# Side-chain replacements in a minibinder against a PilZ protein

Target, the type IV pilus assembly PilZ protein from Nitratidesulfovibrio (possibly one domain of it): MERRRHARIFLKAYGLNQSCRLHMDGRDRIAQLIDISPGGSRMLLADGNAMPAQGVRGTLLRGENFQLAYLKDVAYTVAWVSGSEFGASFDVDLDASVSGLQADLADLAG

Starting design, an 80-residue minibinder: SEVERVMRHIANNLKALLEATQNSPKFEEANEMIGAFFIQAKRAERKGASADELRKLLEDFKKEFTKKFGLEDLELPPEQ

Predicted starting complex, target first:
């Protein structure tokens, strides 16, 4: 199955608190969800702990201040690391289109 | 309803504009403008804006956005 390239959406564009909870390297961590698409997310880790290695698996448990059913318990693999950010590639695409993500984020903001 | 169709039309156009700016050095600014507009459109819908009012909001936004990002020649999805 070929994965489609998806446009990425910044949560900040919708004025949302970007905090989310991850489980990775045997512990829960708080990250900022910088952008999102059905296929992945860019995460900022500012908790003072070590950055993951590329290839590490983790789980996006939930948004701390926003609720989207398809963003609960999402398995990912770390695709890249740069500074305090890493790219999460979702092991299975979210059950949402780019347009659906945009609409849901706009609804949460309003 | 016709309002629901126009809101889907808006979503389709905003997706196209997002895709068109993905590789731009101004990508973050484009994303912020699109998000702010979608919030505006959703609020207008909730306040009872007509389909024609929503179409005008989109057309005004498209003109401003495409001029700002140099996308005047971009073909955007037609209303379904």

The site comprised an N-terminal loop of the target, including Ala7, Arg8 and Phe10, the adjoining helical residues Lys12 to Tyr14, and a C-terminal helix bearing Val98, Gln102, Ala103, Ala106, Asp107 and Ala109. In the starting design, binder helix 1 met target Ala7, Arg8 and Val98, while helix 2 ran from the target's N-terminal loop across to Asp107.

Each variant was compared with the working design, the best obtained up to that point. All structures and all gains or losses in binding were computed predictions, untested by experiment.

## Phenylalanine in place of Asn31

Phenylalanine in place of Asn31, in binder helix 2, ranked far lower than the starting design. Asparagine had hydrogen-bonded to the backbone of target Arg8 and Phe10 and rested against Phe10, whereas the variant could not be placed reliably on the target. A phenyl ring cannot make those bonds, and it may also have been too bulky so near the loop.

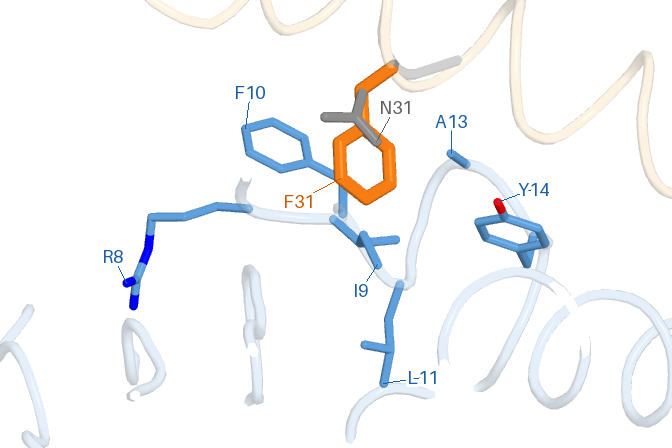
Phenylalanine (orange) in place of binder Asn31 (gray), overlaid on the earlier pose, with target Arg8 to Leu11, Ala13 and Tyr14 in blue. Dashes in these pictures mark polar contacts in a single prediction; the text follows the consensus of the predictions, so the two can differ.

## Tyrosine in place of Arg46

The variant with tyrosine in place of Arg46, further along binder helix 2, also ranked far lower, and the starting design was retained. Arginine had only grazed target Gly110, yet with tyrosine the binding mode became uncertain. So marginal a contact did not explain a loss of this size.

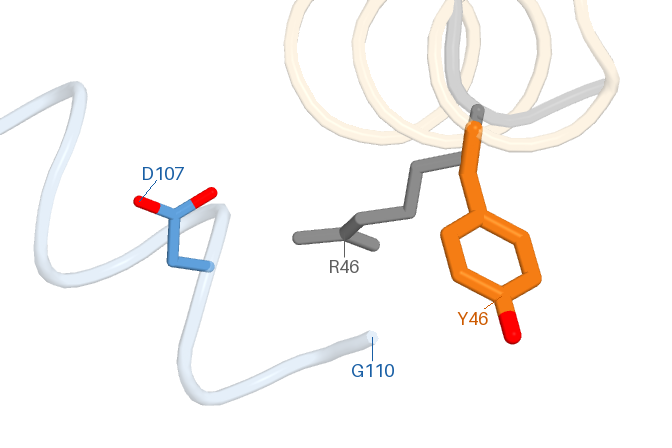
Tyrosine in place of binder Arg46, with target Asp107 and Gly110.

## Leucine in place of Glu28

With leucine in place of Glu28 in helix 2, the binder ranked higher and became the working design. Glutamate had lain against target Phe10; leucine kept that contact and also reached Lys12. A nonpolar side chain probably made a better partner for the phenyl ring and the hydrocarbon portion of the lysine than a carboxylate did.

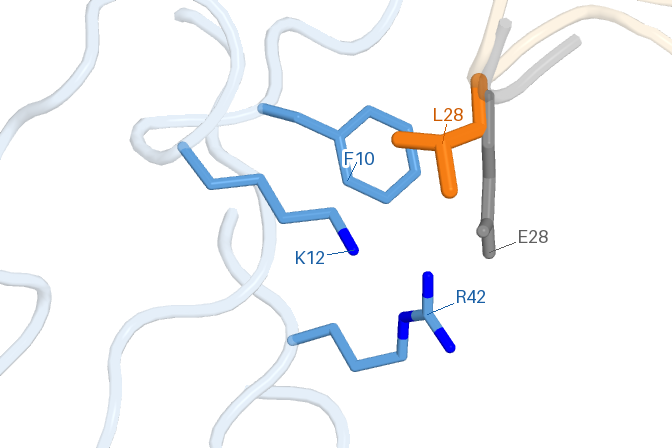
Leucine in place of binder Glu28, with target Phe10, Lys12 and Arg42.

## Methionine in place of Phe38

Methionine in place of Phe38, in binder helix 2, ranked lower and was not kept. The ring had covered target Gln102, Ala103 and Ala106, but methionine missed Ala103. Binder Lys42 also lost contact with target Ala106, and binder Arg46 lost the salt bridge to target Asp107 that it had acquired in the working design. A broad, rigid ring may have seated this alanine-rich surface better than a flexible chain.

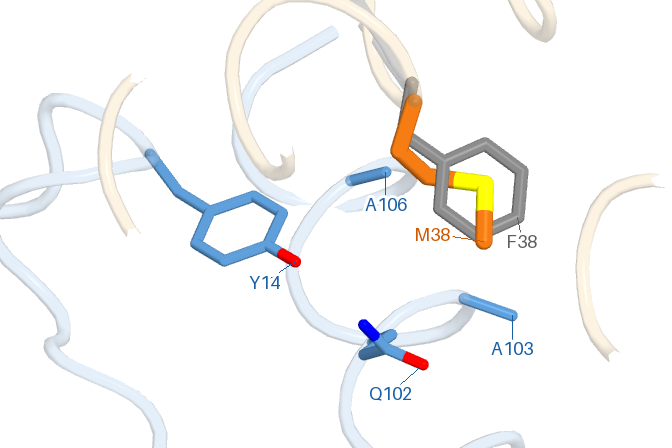
Methionine in place of binder Phe38, with target Tyr14, Gln102, Ala103 and Ala106.

## Lysine in place of Arg46

Putting lysine in place of binder Arg46 gave a variant that ranked far lower. The salt bridge to target Asp107 disappeared, and lysine found no lasting partner on the target. Positive charge alone thus seemed insufficient; the longer reach of arginine and the hydrogen-bonding geometry of its guanidinium group probably mattered too.

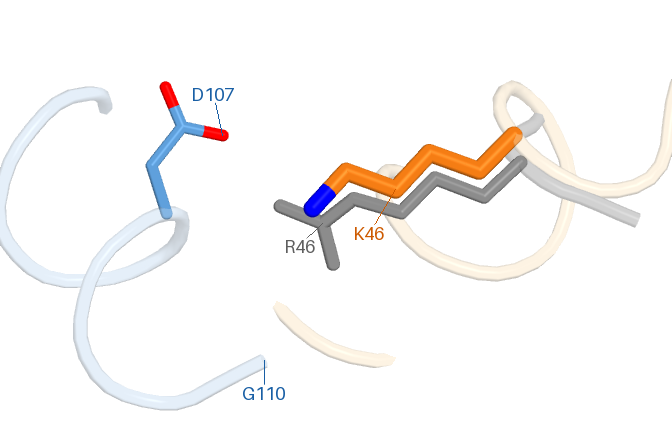
Lysine in place of binder Arg46, with target Asp107 and Gly110.

## Phenylalanine in place of Glu32

Phenylalanine in place of Glu32, in binder helix 2, ranked higher and was carried forward with Leu28. Glutamate had touched only target Ala13, whereas the ring spanned Lys12 and Ala13. Elsewhere, binder Lys15 came into contact with target Ser99. The gain plausibly came from covering more nonpolar surface, since glutamate had formed no salt bridge with target Lys12 despite their opposite charges.

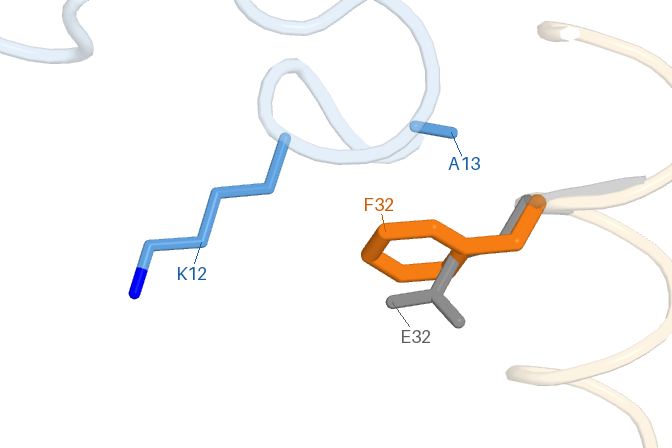
Phenylalanine in place of binder Glu32, with target Lys12 and Ala13.

## Arginine in place of Phe32

With arginine in place of Phe32, the binder ranked lower. Arginine held on to target Ala13 but not Lys12, whose like charge may have repelled it. Binder Lys15 parted from target Ser99, and a hydrogen bond gained between binder Gln22 and the backbone of target Arg8 apparently did not compensate.

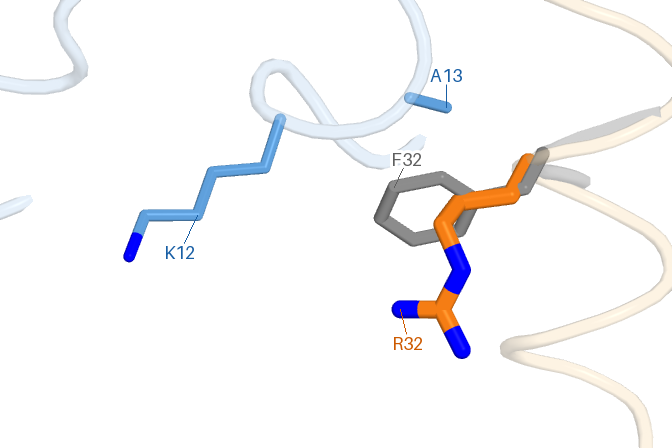
Arginine in place of binder Phe32, with target Lys12 and Ala13.

## Arginine in place of Phe38

Arginine in place of binder Phe38 ranked far below the working design. Phenylalanine had rested on target Gln102, Ala103 and Ala106, but no dependable arrangement of the complex emerged with arginine. Burying a charge against alanine methyl groups would be costly, which offered a likely explanation.

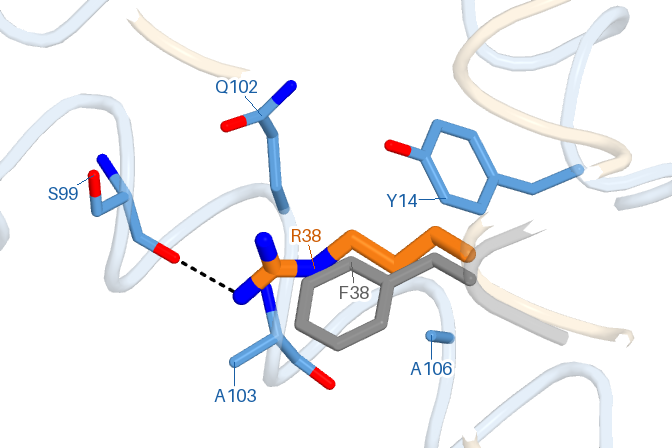
Arginine in place of binder Phe38, with target Tyr14, Ser99, Gln102, Ala103 and Ala106.

## Valine in place of Phe32

The variant carrying valine in place of binder Phe32 ranked lower, so phenylalanine stayed. Valine touched target Ala13 without reaching Lys12, and the contact between binder Lys15 and target Serine 99 was again lost. This suggested that the position needed size as well as nonpolar character.

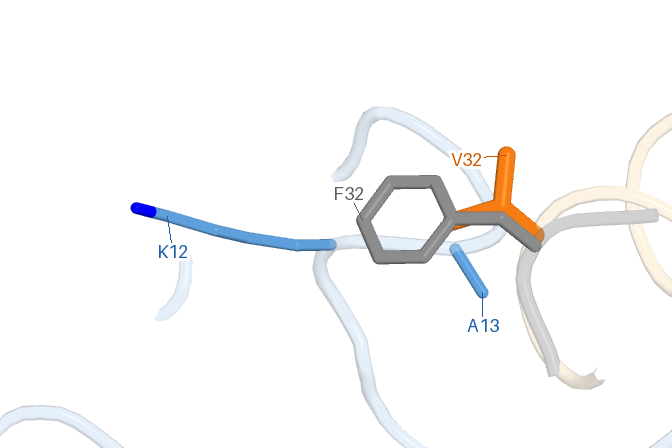
Valine in place of binder Phe32, with target Lys12 and Ala13.

## Tyrosine in place of Phe38

Tyrosine in place of binder Phe38 ranked far higher, joining Leu28 and Phe32 in the working design. Like phenylalanine, it lay on target Gln102, Ala103 and Ala106, while binder Ile39 lost contact with target Ala106 and binder Lys42 with target Ala103. These contacts did not account for the large gain. The hydroxyl may have suited a partly polar environment, but no new hydrogen bond was identified.

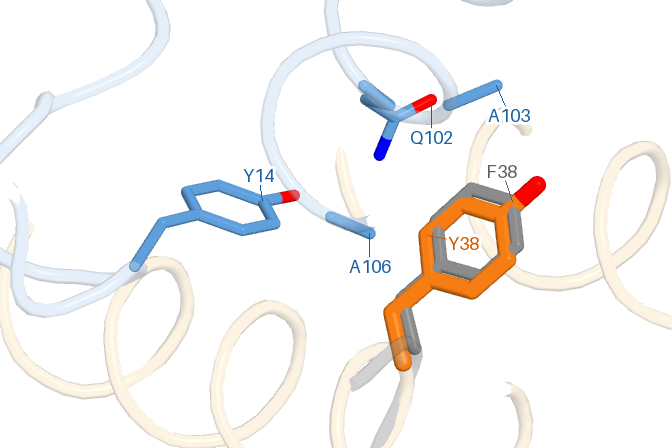
Tyrosine in place of binder Phe38, with target Tyr14, Gln102, Ala103 and Ala106.

## Serine in place of Asn31

Serine in place of binder Asn31 ranked far lower. Whereas asparagine had bonded to the backbone of target Arg8 and Phe10, the serine variant had no well-defined position on the target. Although polar, serine was probably too short to substitute for an amide that can donate and accept hydrogen bonds through separate atoms.

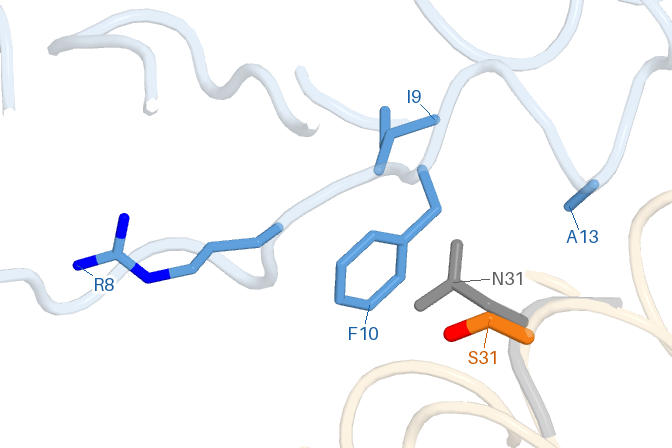
Serine in place of binder Asn31, with target Arg8, Ile9, Phe10 and Ala13.

## Leucine in place of Arg46

With leucine in place of Arg46, the binder ranked far lower. Arginine had by then both paired with target Asp107 and settled against Gly110, and without it the modelled complex was unreliable. Leucine is shorter and uncharged, so its inability to form the salt bridge was a plausible cause.

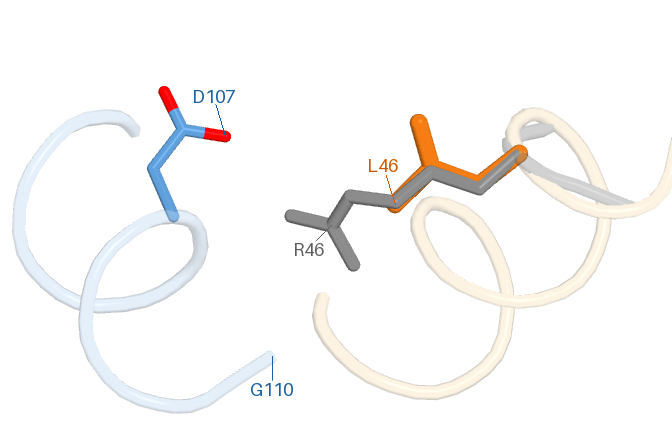
Leucine in place of binder Arg46, overlaid on the earlier pose, with target Asp107 and Gly110.

## Tyrosine in place of Phe32

Tyrosine in place of binder Phe32 ranked about level with the working design and was not adopted. Either ring covered target Lys12 and Ala13, and a new hydrogen bond between the backbone of binder Leu14 and target Gln102 brought no evident benefit. The aromatic ring appeared to be what mattered here, with the hydroxyl merely tolerated.

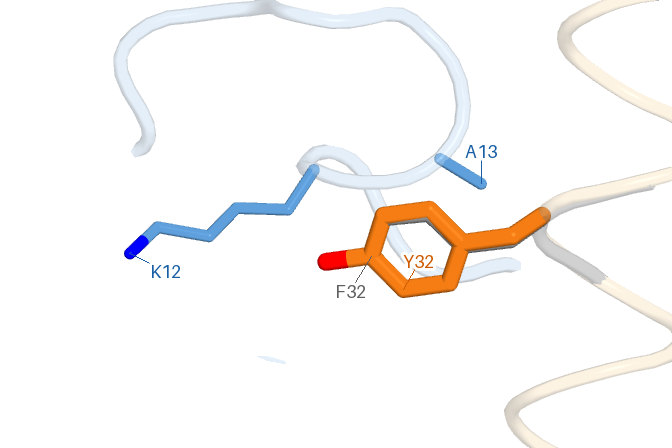
Tyrosine in place of binder Phe32, with target Lys12 and Ala13.

## Methionine in place of Ile39

Introducing methionine in place of Ile39, in binder helix 2, lowered the ranking sharply. Isoleucine had contacted target Tyr14 and Ala109, linking the two helical parts of the site, while the variant's placement was doubtful. A compact, branched side chain may have fitted this junction better than a longer, more mobile one.

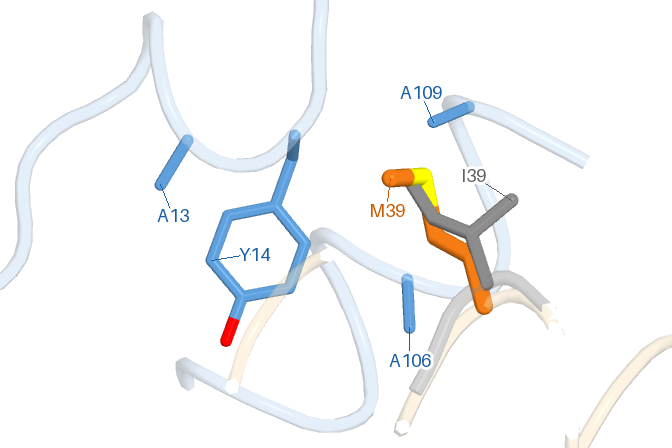
Methionine in place of binder Ile39, with target Ala13, Tyr14, Ala106 and Ala109.

## Tyrosine in place of Lys42

Tyrosine in place of Lys42, in binder helix 2, ranked far lower. Lysine had lain along target Ala106 and Asp107 and formed a salt bridge with the latter; tyrosine retained only Ala106. The result suggested that a ring could not make up for the lost charge pairing.

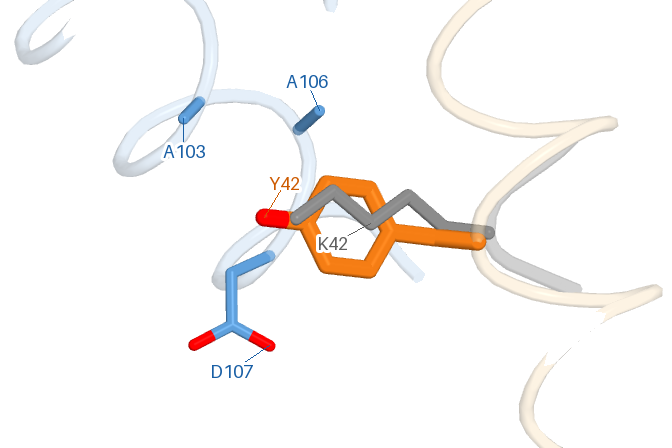
Tyrosine in place of binder Lys42, with target Ala103, Ala106 and Asp107.

## Tyrosine in place of Gln22

The variant with tyrosine in place of Gln22, in binder helix 1, ranked far lower. Tyrosine preserved the contact with target Ala7 and added His6, but binder Leu18 lost touch with target Ile9. The larger side chain may have shifted the target loop, gaining a peripheral contact at the expense of a more useful hydrophobic one.

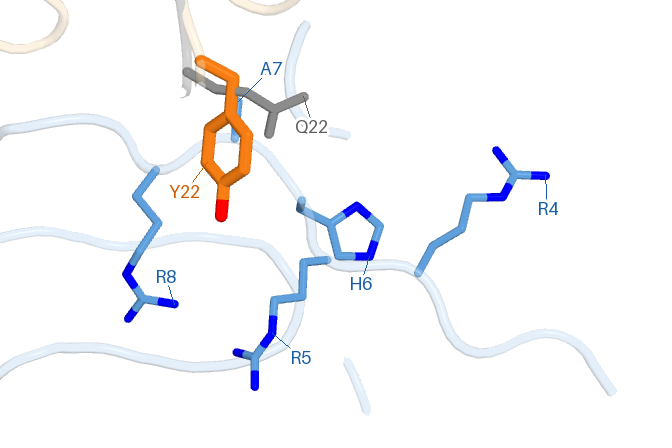
Tyrosine in place of binder Gln22, with target Arg4, Arg5, His6, Ala7 and Arg8.

## Glutamate in place of Leu18

Glutamate in place of Leu18, in binder helix 1, ranked far lower and left the working design unchanged. Leucine had nestled among target Ala7, Ile9 and Gln102, but the variant yielded no trustworthy binding geometry. A carboxylate was probably ill suited to this largely nonpolar patch, where it would have to shed water.

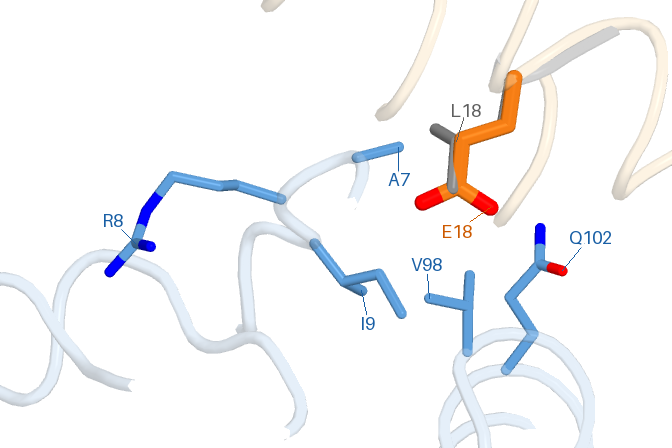
Glutamate in place of binder Leu18, overlaid on the earlier pose, with target Ala7, Arg8, Ile9, Val98 and Gln102.

## The final design and the target's preferences

The best design overall carried leucine in place of Glu28, phenylalanine in place of Glu32 and tyrosine in place of Phe38. It ranked far higher than the starting design, and its interface was predicted with confidence.

Final sequence: SEVERVMRHIANNLKALLEATQNSPKFLEANFMIGAFYIQAKRAERKGASADELRKLLEDFKKEFTKKFGLEDLELPPEQ

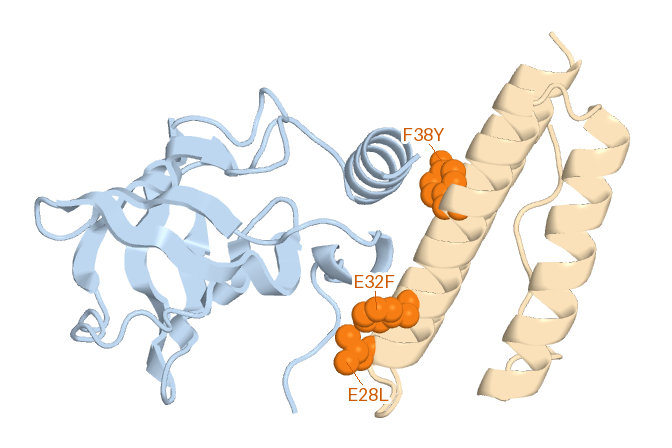
The whole final complex, with the target in pale blue, the binder in pale orange and binder Leu28, Phe32 and Tyr38 as orange spheres.

Along the target's N-terminal segment, the predictions favored backbone hydrogen bonding surrounded by nonpolar contacts. Binder Asn31 supplied the bonds to target Arg8 and Phe10, while binder Phe27, which was never varied, and Leu28 covered target Phe10. Binder position 32 did best with an aromatic ring, phenylalanine or tyrosine, spanning target Lys12 and Ala13. In binder helix 1, Leu18 and Gln22 were each preferred to the single alternative tried.

Along the target's C-terminal helix, the predictions favored tyrosine at binder position 38 over target Gln102, Ala103 and Ala106, and isoleucine at position 39 between target Tyr14 and Ala109. Binder Lys42 and Arg46 were the preferred partners for target Asp107.

The predictions argued against charge at binder positions 18, 32 and 38, bulky rings at 22 and 31, and uncharged side chains at 42 and 46. Even seemingly mild replacements, namely serine at 31, methionine at 38 or 39 and lysine at 46, were disfavored, suggesting that this target selected for side-chain length and shape as well as chemical class.